The target is a peptidylprolyl isomerase from Zophobas morio, or possibly one domain of it: MIARHGKTLGVYYTGRFLNNRKIFDSCLKGPPFKFRLGCGEVIRGWDQGIADMKAGGSRVLTVPPTQAYGPRGIPGSIPPNSTLVFEIHLKYVK

The starting binder is a nanobody, numbered sequentially along its chain: QVQLQESGGGLVQPGGSLRLSCAASGSIRSGDPVGWYRQAPGKQREPVAISISRRMIIYAEPVKGRFTISRDNAQNKVYLQMNSLKPEDTAVYYCWLRTDEDGTDSWGQGTQVTVSS

Folding the sequences together gives this model.
Amino acid sequence: MIARHGKTLGVYYTGRFLNNRKIFDSCLKGPPFKFRLGCGEVIRGWDQGIADMKAGGSRVLTVPPTQAYGPRGIPGSIPPNSTLVFEIHLKYVK
Amino acid sequence: QVQLQESGGGLVQPGGSLRLSCAASGSIRSGDPVGWYRQAPGKQREPVAISISRRMIIYAEPVKGRFTISRDNAQNKVYLQMNSLKPEDTAVYYCWLRTDEDGTDSWGQGTQVTVSS
Repeated sequence: MIARHGKTLGVYYTGRFLNNRKIFDSCLKGPPFKFRLGCGEVIRGWDQGIADMKAGGSRVLTVPPTQAYGPRGIPGSIPPNSTLVFEIHLKYVK
Repeated sequence: QVQLQESGGGLVQPGGSLRLSCAASGSIRSGDPVGWYRQAPGKQREPVAISISRRMIIYAEPVKGRFTISRDNAQNKVYLQMNSLKPEDTAVYYCWLRTDEDGTDSWGQGTQVTVSS
């Protein structure tokens, strides 16, 4: 099944900062992280970058700050102007 | 400018639970980042749980599996459910909100959580 706009997806993922490779978030076991594609439930880089994946597939997304958390980041969590690298494992499309 | 007010802090025994509440004076949109930070005596304020979007949440490693952030957009409230509390969770907990409209960060005045036998 193909990840199309409006479908509900389940993913495992790891998110890292590009510049130091440190992991800032992950979901690698238990229930997959679930969201509806293309509906703004996740950052823009995911809505755009996960489209057209096949269930069971994997993709590495390099997400610029304009498609993530911008010039301000999130205090103490995501530094300003962070480019993020996500390893996405698409587990299901419903 | 949105104002934030925390409540629900207090004294609790190790292993206990508390639910913090944060009331916002204005609307919290589903896309607005909201979160909880904490500051222990002599330490810098640190993130605890940040709801970055409707679905994307980042938890600090020491609280994963024990704390859950949630929001009630109809009532303009943000919650932090804290379970299995430990003495190292003792801190002042601050609510944080960034509005899309003006892009300004708002902080609450904080609520004390003390985990002690």

All structures and outcomes here are computed, so each verdict reflects a prediction rather than a measurement.

The first variant is R55Y/D105S. In the binder's CDR2, Arg55 lies against the target's Phe33 and Phe35 and holds Glu41 through a salt bridge and a backbone hydrogen bond, while Asp105 in CDR3 grazes Pro75. The pair seems to diminish predicted affinity greatly. No reliable pose emerges, although tyrosine's inability to form the salt bridge is a plausible cause.

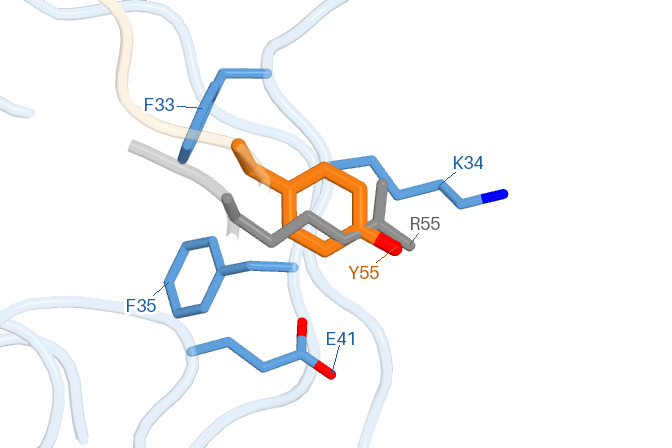
R55Y is shown with the target's Phe33, Lys34, Phe35 and Glu41, the old side chain in gray, the new in orange and target residues in blue. Throughout, dashed lines are the polar contacts of just the one model drawn; the text follows the consensus of the predictions, so the two can differ.

I58W/R98L changes Ile58 in CDR2, which contacts the target's Phe24 and Asp25, and Arg98 in CDR3, which rests on Arg72 despite their shared charge and hydrogen-bonds to the Gly73 backbone. The binder ends up binding far worse in the prediction. Its placement is uncertain, so tryptophan's bulk and the loss of arginine's hydrogen bond both remain possible explanations.

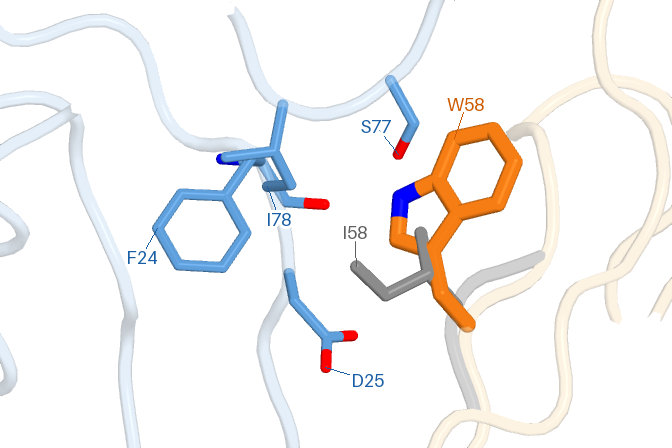
I58W is shown on the earlier design's pose, with the target's Phe24, Asp25, Ser77 and Ile78.

S53L/G103S replaces two hydrogen-bonding residues: Ser53 in CDR2 bonds to the backbone of the target's Glu41, and the backbone of Gly103 in CDR3 bonds to Arg72. In this variant, predicted recognition is much poorer. Again there is no dependable pose to inspect, though leucine lacks serine's hydroxyl.

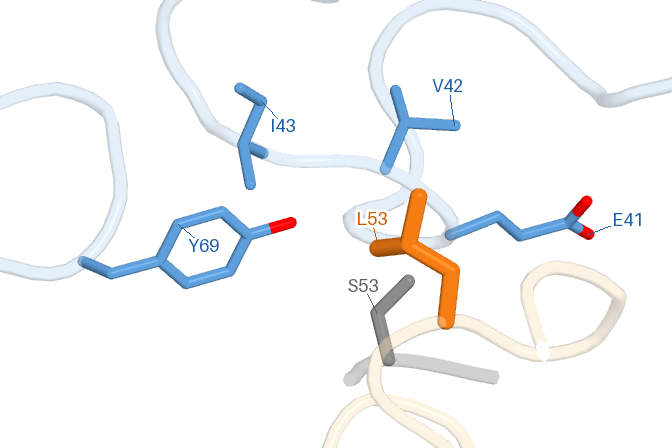
S53L is shown with the target's Glu41, Val42, Ile43 and Tyr69.

S53T/I58L/T104R revisits Ser53 and Ile58, beside the target's Glu41 and Phe24 with Asp25 respectively, and changes Thr104 in CDR3, which skims Arg72. The combination seems to enhance modelled affinity and becomes the template, the best design so far, on which further mutations are made. Thr53 keeps the hydrogen bond and adds contact with the target's Val42, Leu58 trades Phe24 for Ile78, and Arg104 remains peripheral. The new nonpolar contacts may explain the gain, but no mutation is tested alone.

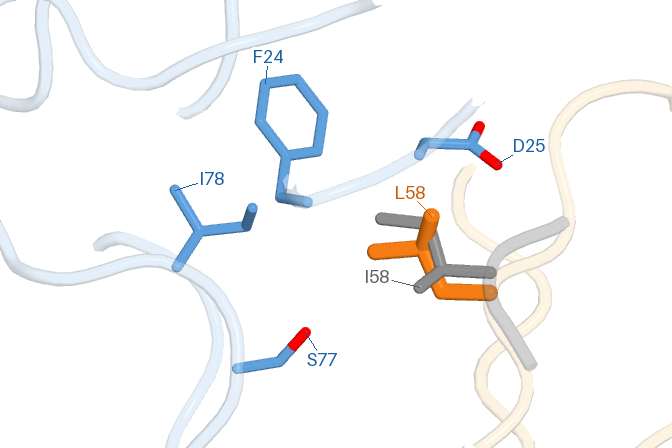
I58L is shown with the target's Phe24, Asp25, Ser77 and Ile78.

T53S/L58I/D105G reverses the two mutations that reach the target's Val42 and Ile78 and removes Asp105, which in this template forms a salt bridge with Arg72. The binder is predicted to end up binding much worse. All three contacts disappear, and the binder's Arg104 moves against the target's Arg72. Lost packing and unbalanced positive charge could both contribute.

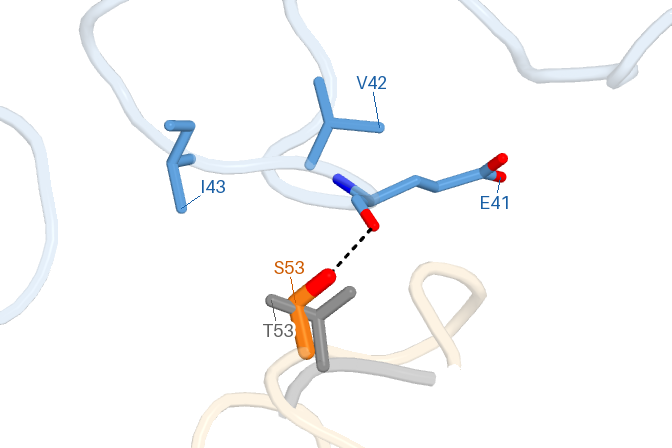
T53S is shown with the target's Glu41, Val42 and Ile43.

T53H/R55Y/D102L alters Thr53 and Arg55, both partners of the target's Glu41, and Asp102 in CDR3, which has no stable contact. Here computed recognition is far poorer. His53 and Tyr55 still touch Glu41, but without the hydrogen bond or salt bridge, and Leu102 engages nothing. Simple contact apparently cannot replace these polar interactions.

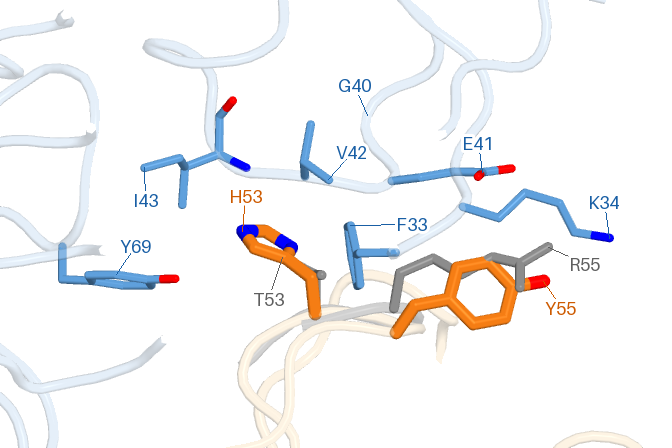
T53H/R55Y is shown with the target's Phe33, Lys34, Gly40, Glu41, Val42, Ile43 and Tyr69.

R55E/G103S reverses the charge of Arg55, which touches the target's Phe33 and Glu41, and adds a side chain to Gly103, the backbone partner of Arg72. These mutations seem to diminish predicted affinity. Ser103 keeps the backbone bond, whereas Glu55 sets a negative charge beside the target's Glu41. Exchanging attraction for repulsion is the likelier cause.

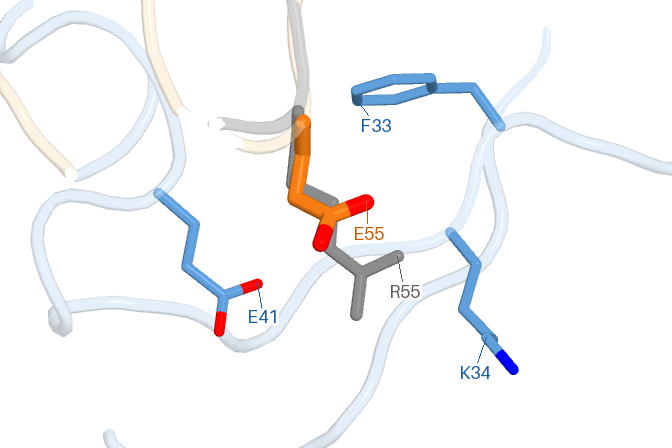
R55E is shown with the target's Phe33, Lys34 and Glu41.

P33L/I50P changes Pro33 in CDR1 and Ile50 in CDR2, both resting on the target's Ile74. With this pair, the binder ends up binding far better in the model, and the variant becomes the template. Pro50 still meets Ile74, while Leu33 only brushes it, so local contacts do not explain the gain. Elsewhere, the binder's Ile52 and Arg54 gain backbone hydrogen bonds to the target's Tyr69 and Glu41, though Arg54 loses its salt bridge, and Met56 leaves Val42 and Ile43 for Tyr13. Moving a rigid proline may have resettled CDR2.

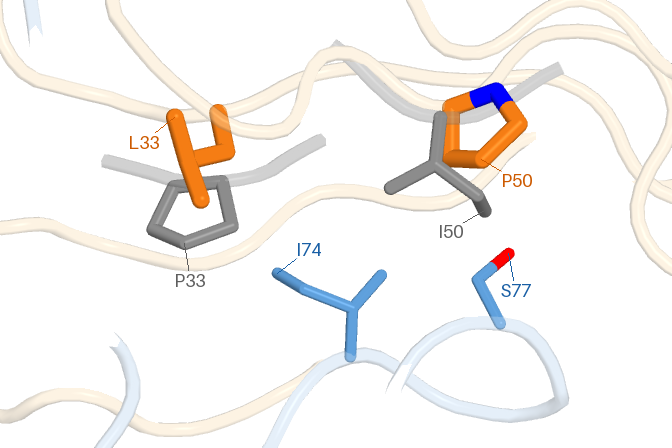
P33L/I50P is shown with the target's Ile74 and Ser77.

R54Y/R55V removes both CDR2 arginines. Arg54 lies along the target's Cys39, Gly40 and Glu41, and Arg55 touches Phe33, bonds to the Lys34 backbone and pairs with Glu41. In this variant, recognition is predicted to be poorer. Tyr54 scarcely reaches Glu41, and Val55 retains only packing with Phe33 and Glu41. The lost hydrogen bonds and salt bridge probably account for the decline.

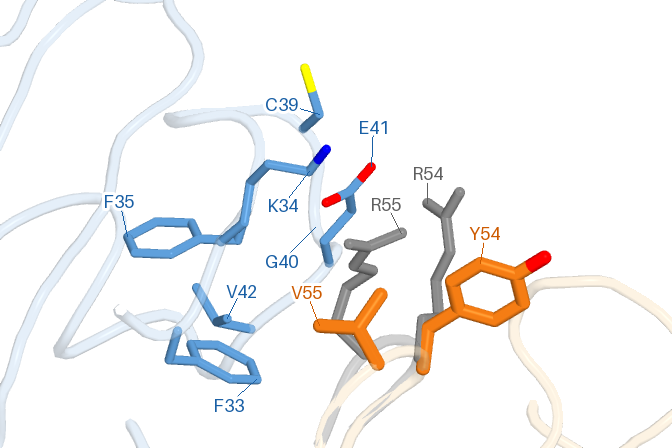
R54Y/R55V is shown with the target's Phe33, Lys34, Phe35, Cys39, Gly40, Glu41 and Val42.

I52V/T99P shortens Ile52 in CDR2, which contacts the target's Tyr69 and Ile74, and replaces Thr99 in CDR3, which has no lasting contact. The pair seems to enhance computed affinity and is carried forward as the template. Val52 keeps both neighbours but loses the backbone bond to Tyr69, and Pro99 stays off the target. The binder's Leu58 regains Ile78 and Asp105 regains Arg72, while Arg54 and Arg55 each lose a hydrogen bond. A slightly closer fit or a stiffer CDR3 might be responsible.

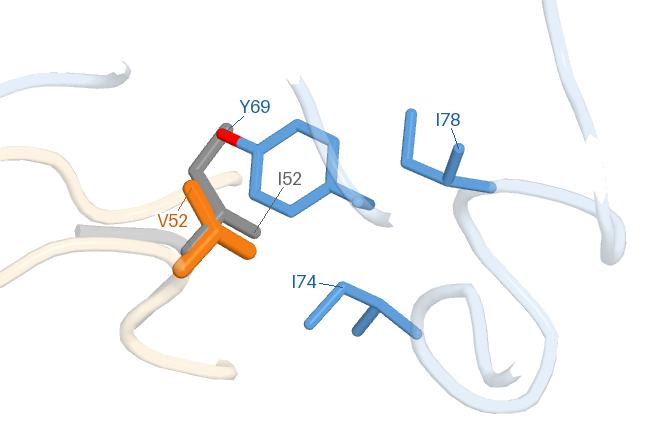
I52V is shown with the target's Tyr69, Ile74 and Ile78.

R55S/L58V shrinks Arg55, at the target's Phe33 and Glu41, and Leu58, at Asp25 and Ile78. The modelled binder ends up binding worse. Ser55 hydrogen-bonds to Glu41 but gives up the salt bridge and Phe33, Val58 misses Ile78, and Pro50 slips off Ile74. Both replacements appear too short to span their sites.

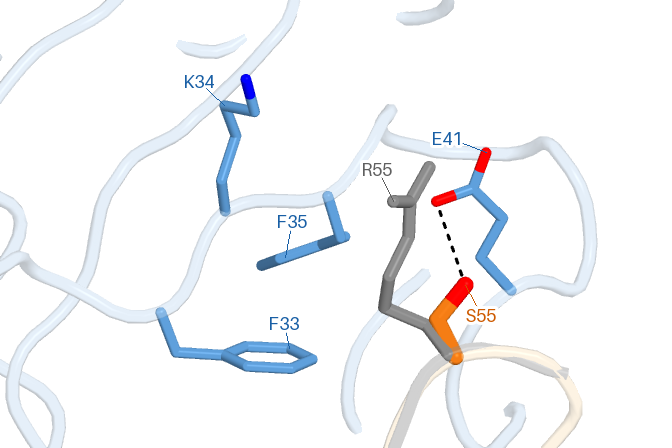
R55S is shown with the target's Phe33, Lys34, Phe35 and Glu41.

R55A/R98Y/G103S changes Arg55, paired with the target's Glu41, together with Arg98 and Gly103, which both meet Arg72. Predicted recognition of the target is much poorer. Ala55 merely grazes Phe33. Tyr98 hydrogen-bonds to Arg72 but no longer to Gly73, Ser103 loses the backbone bond, and the Asp105 salt bridge breaks. Any relief of repulsion between arginines is presumably outweighed by losses in both binder loops.

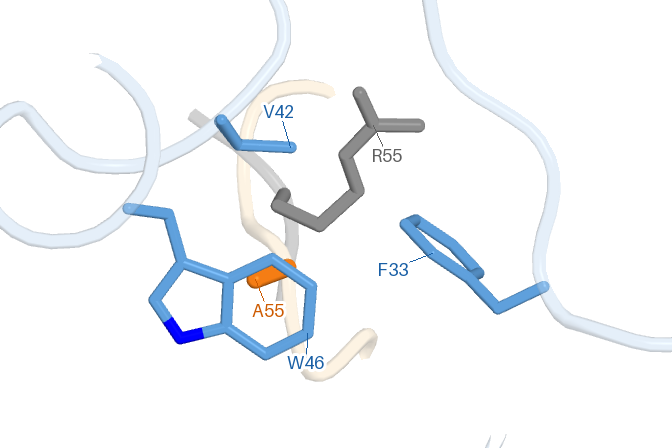
R55A is shown with the target's Phe33, Val42 and Trp46, the old binder laid onto the new pose.

T53A/G103A replaces Thr53, which bonds to the target's Glu41 backbone and now touches Val42, Ile43 and Tyr69, and Gly103, bonded to Arg72. The two alanines seem to diminish predicted affinity. Ala103 preserves its bond, but Ala53 keeps only Val42. Although nearby contacts shift in both directions, losing threonine's hydroxyl and packing is the simplest explanation.

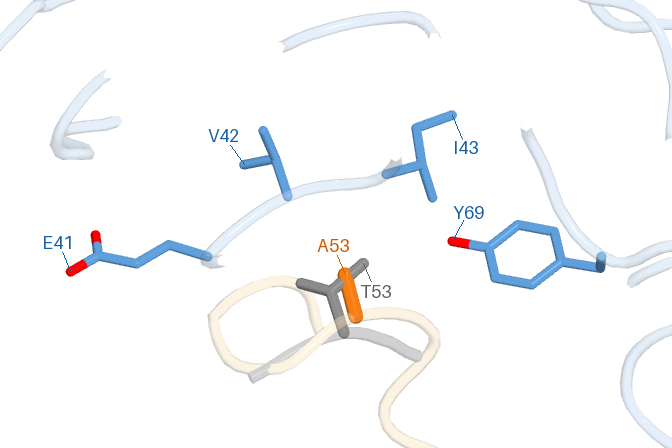
T53A is shown with the target's Glu41, Val42, Ile43 and Tyr69.

L58A/D105E shortens Leu58, which touches the target's Asp25 and Ile78, and lengthens Asp105, the partner of Arg72. The binder is expected to end up binding far worse. Ala58 loses steady contact, and Glu105 only skims Arg72 and Pro75. Since glutamate keeps the charge but not the salt bridge, side-chain length probably matters at both positions.

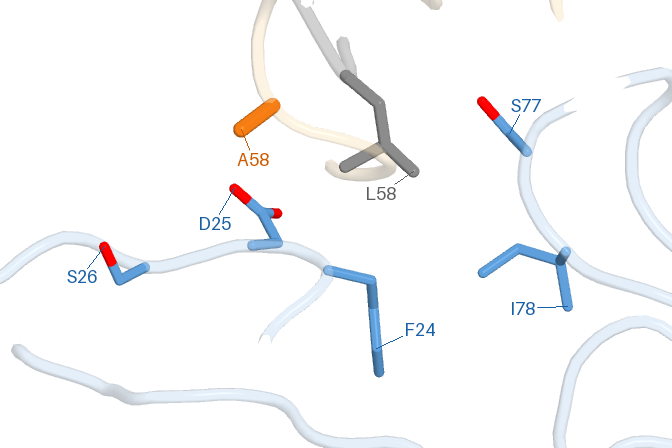
L58A is shown with the target's Phe24, Asp25, Ser26, Ser77 and Ile78.

P50V/R54V changes Pro50, against the target's Ile74, and Arg54, now only loosely beside Cys39, Gly40 and Glu41. In this variant, modelled recognition is poorer. Val54 touches Glu41 and Val52 gains a backbone bond to Tyr69, but Val50 makes only glancing contact with Ile74 and Ser77, and Leu58 loses Ile78. This is consistent with proline helping to position CDR2.

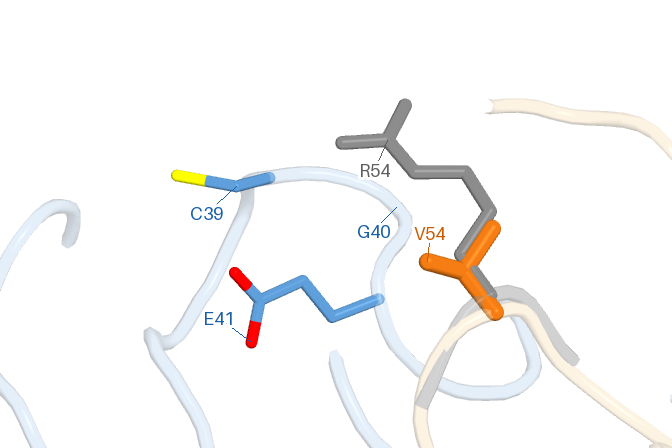
R54V is shown with the target's Cys39, Gly40 and Glu41.

T53Y/R55H puts rings in place of Thr53 and Arg55, which together grip the target's Glu41. The pair seems to diminish predicted affinity sharply. Tyr53 touches Val42 and Ile43, His55 touches only Phe33, and the binder's framework Trp107 loses Pro75. Neither ring engages Glu41, which probably explains much of the loss.

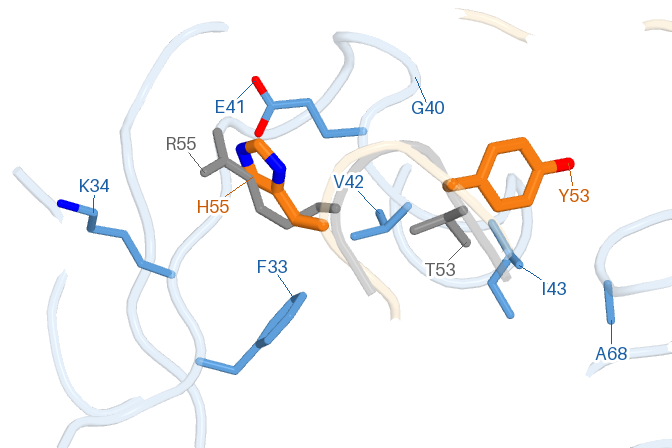
T53Y/R55H is shown with the target's Phe33, Lys34, Gly40, Glu41, Val42, Ile43 and Ala68.

V52D/R104Y/D105K alters Val52, against the target's Tyr69 and Ile74, Arg104, at the fringe of Arg72, and Asp105, salt-bridged to it. The binder ends up binding much worse by prediction. No convincing pose is found, but an acid among nonpolar groups and a lysine facing arginine would both be expected to carry a cost.

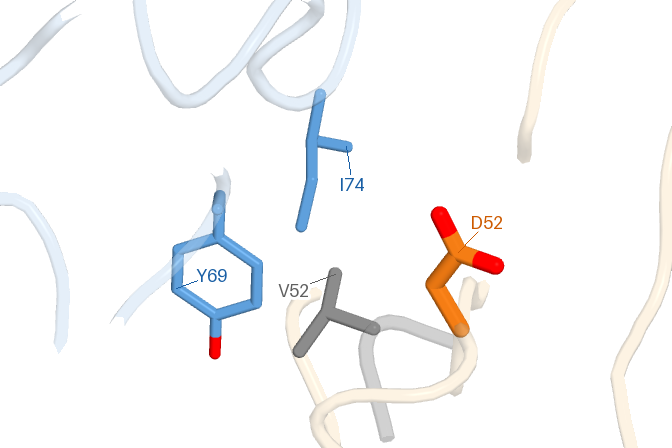
V52D is shown with the target's Tyr69 and Ile74.

The best design overall carries P33L/I50P/I52V/S53T/I58L/T99P/T104R and is predicted, with a confidently modelled interface, to bind far better than the start: QVQLQESGGGLVQPGGSLRLSCAASGSIRSGDLVGWYRQAPGKQREPVAPSVTRRMILYAEPVKGRFTISRDNAQNKVYLQMNSLKPEDTAVYYCWLRPDEDGRDSWGQGTQVTVSS

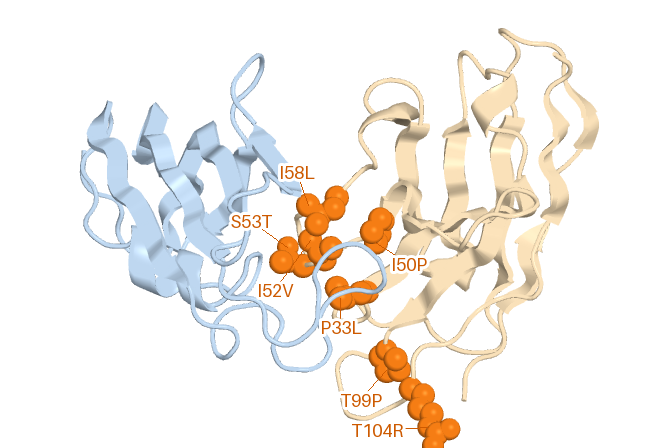
The final complex is shown with the target in pale blue, the binder in pale orange and the side chains that differ from the start as orange spheres.

On this target, the predictions favor polar anchors at Glu41 and Arg72 combined with close nonpolar packing. Glu41 is best served by a small hydroxyl-bearing residue at binder position 53, preferably threonine, and by arginine at 55, which supplies both charge and reach to Phe33. The target's Arg72 suits aspartate at 105 and glycine at 103, with Arg98 alongside bonding to Gly73.

For packing, the favored binder residues are Pro50 and Val52 at the target's Ile74 and Tyr69, and Leu58 reaching Ile78. The binder's Met56 covers Tyr13, Phe33 and Trp46, while Tyr37, Pro47, Trp96 and Trp107 meet the loop from Ile74 to Gly76, although these five are never varied. Leu33, Pro99 and Arg104 arrive in improved variants but make little direct contact.

The predictions disfavor bulky residues at 53, any tested replacement of Arg55, Gly103 or Asp105, very small or very large residues at 58, and charge at 52. Because every variant combines mutations, these preferences are inferences from recurring patterns rather than isolated effects.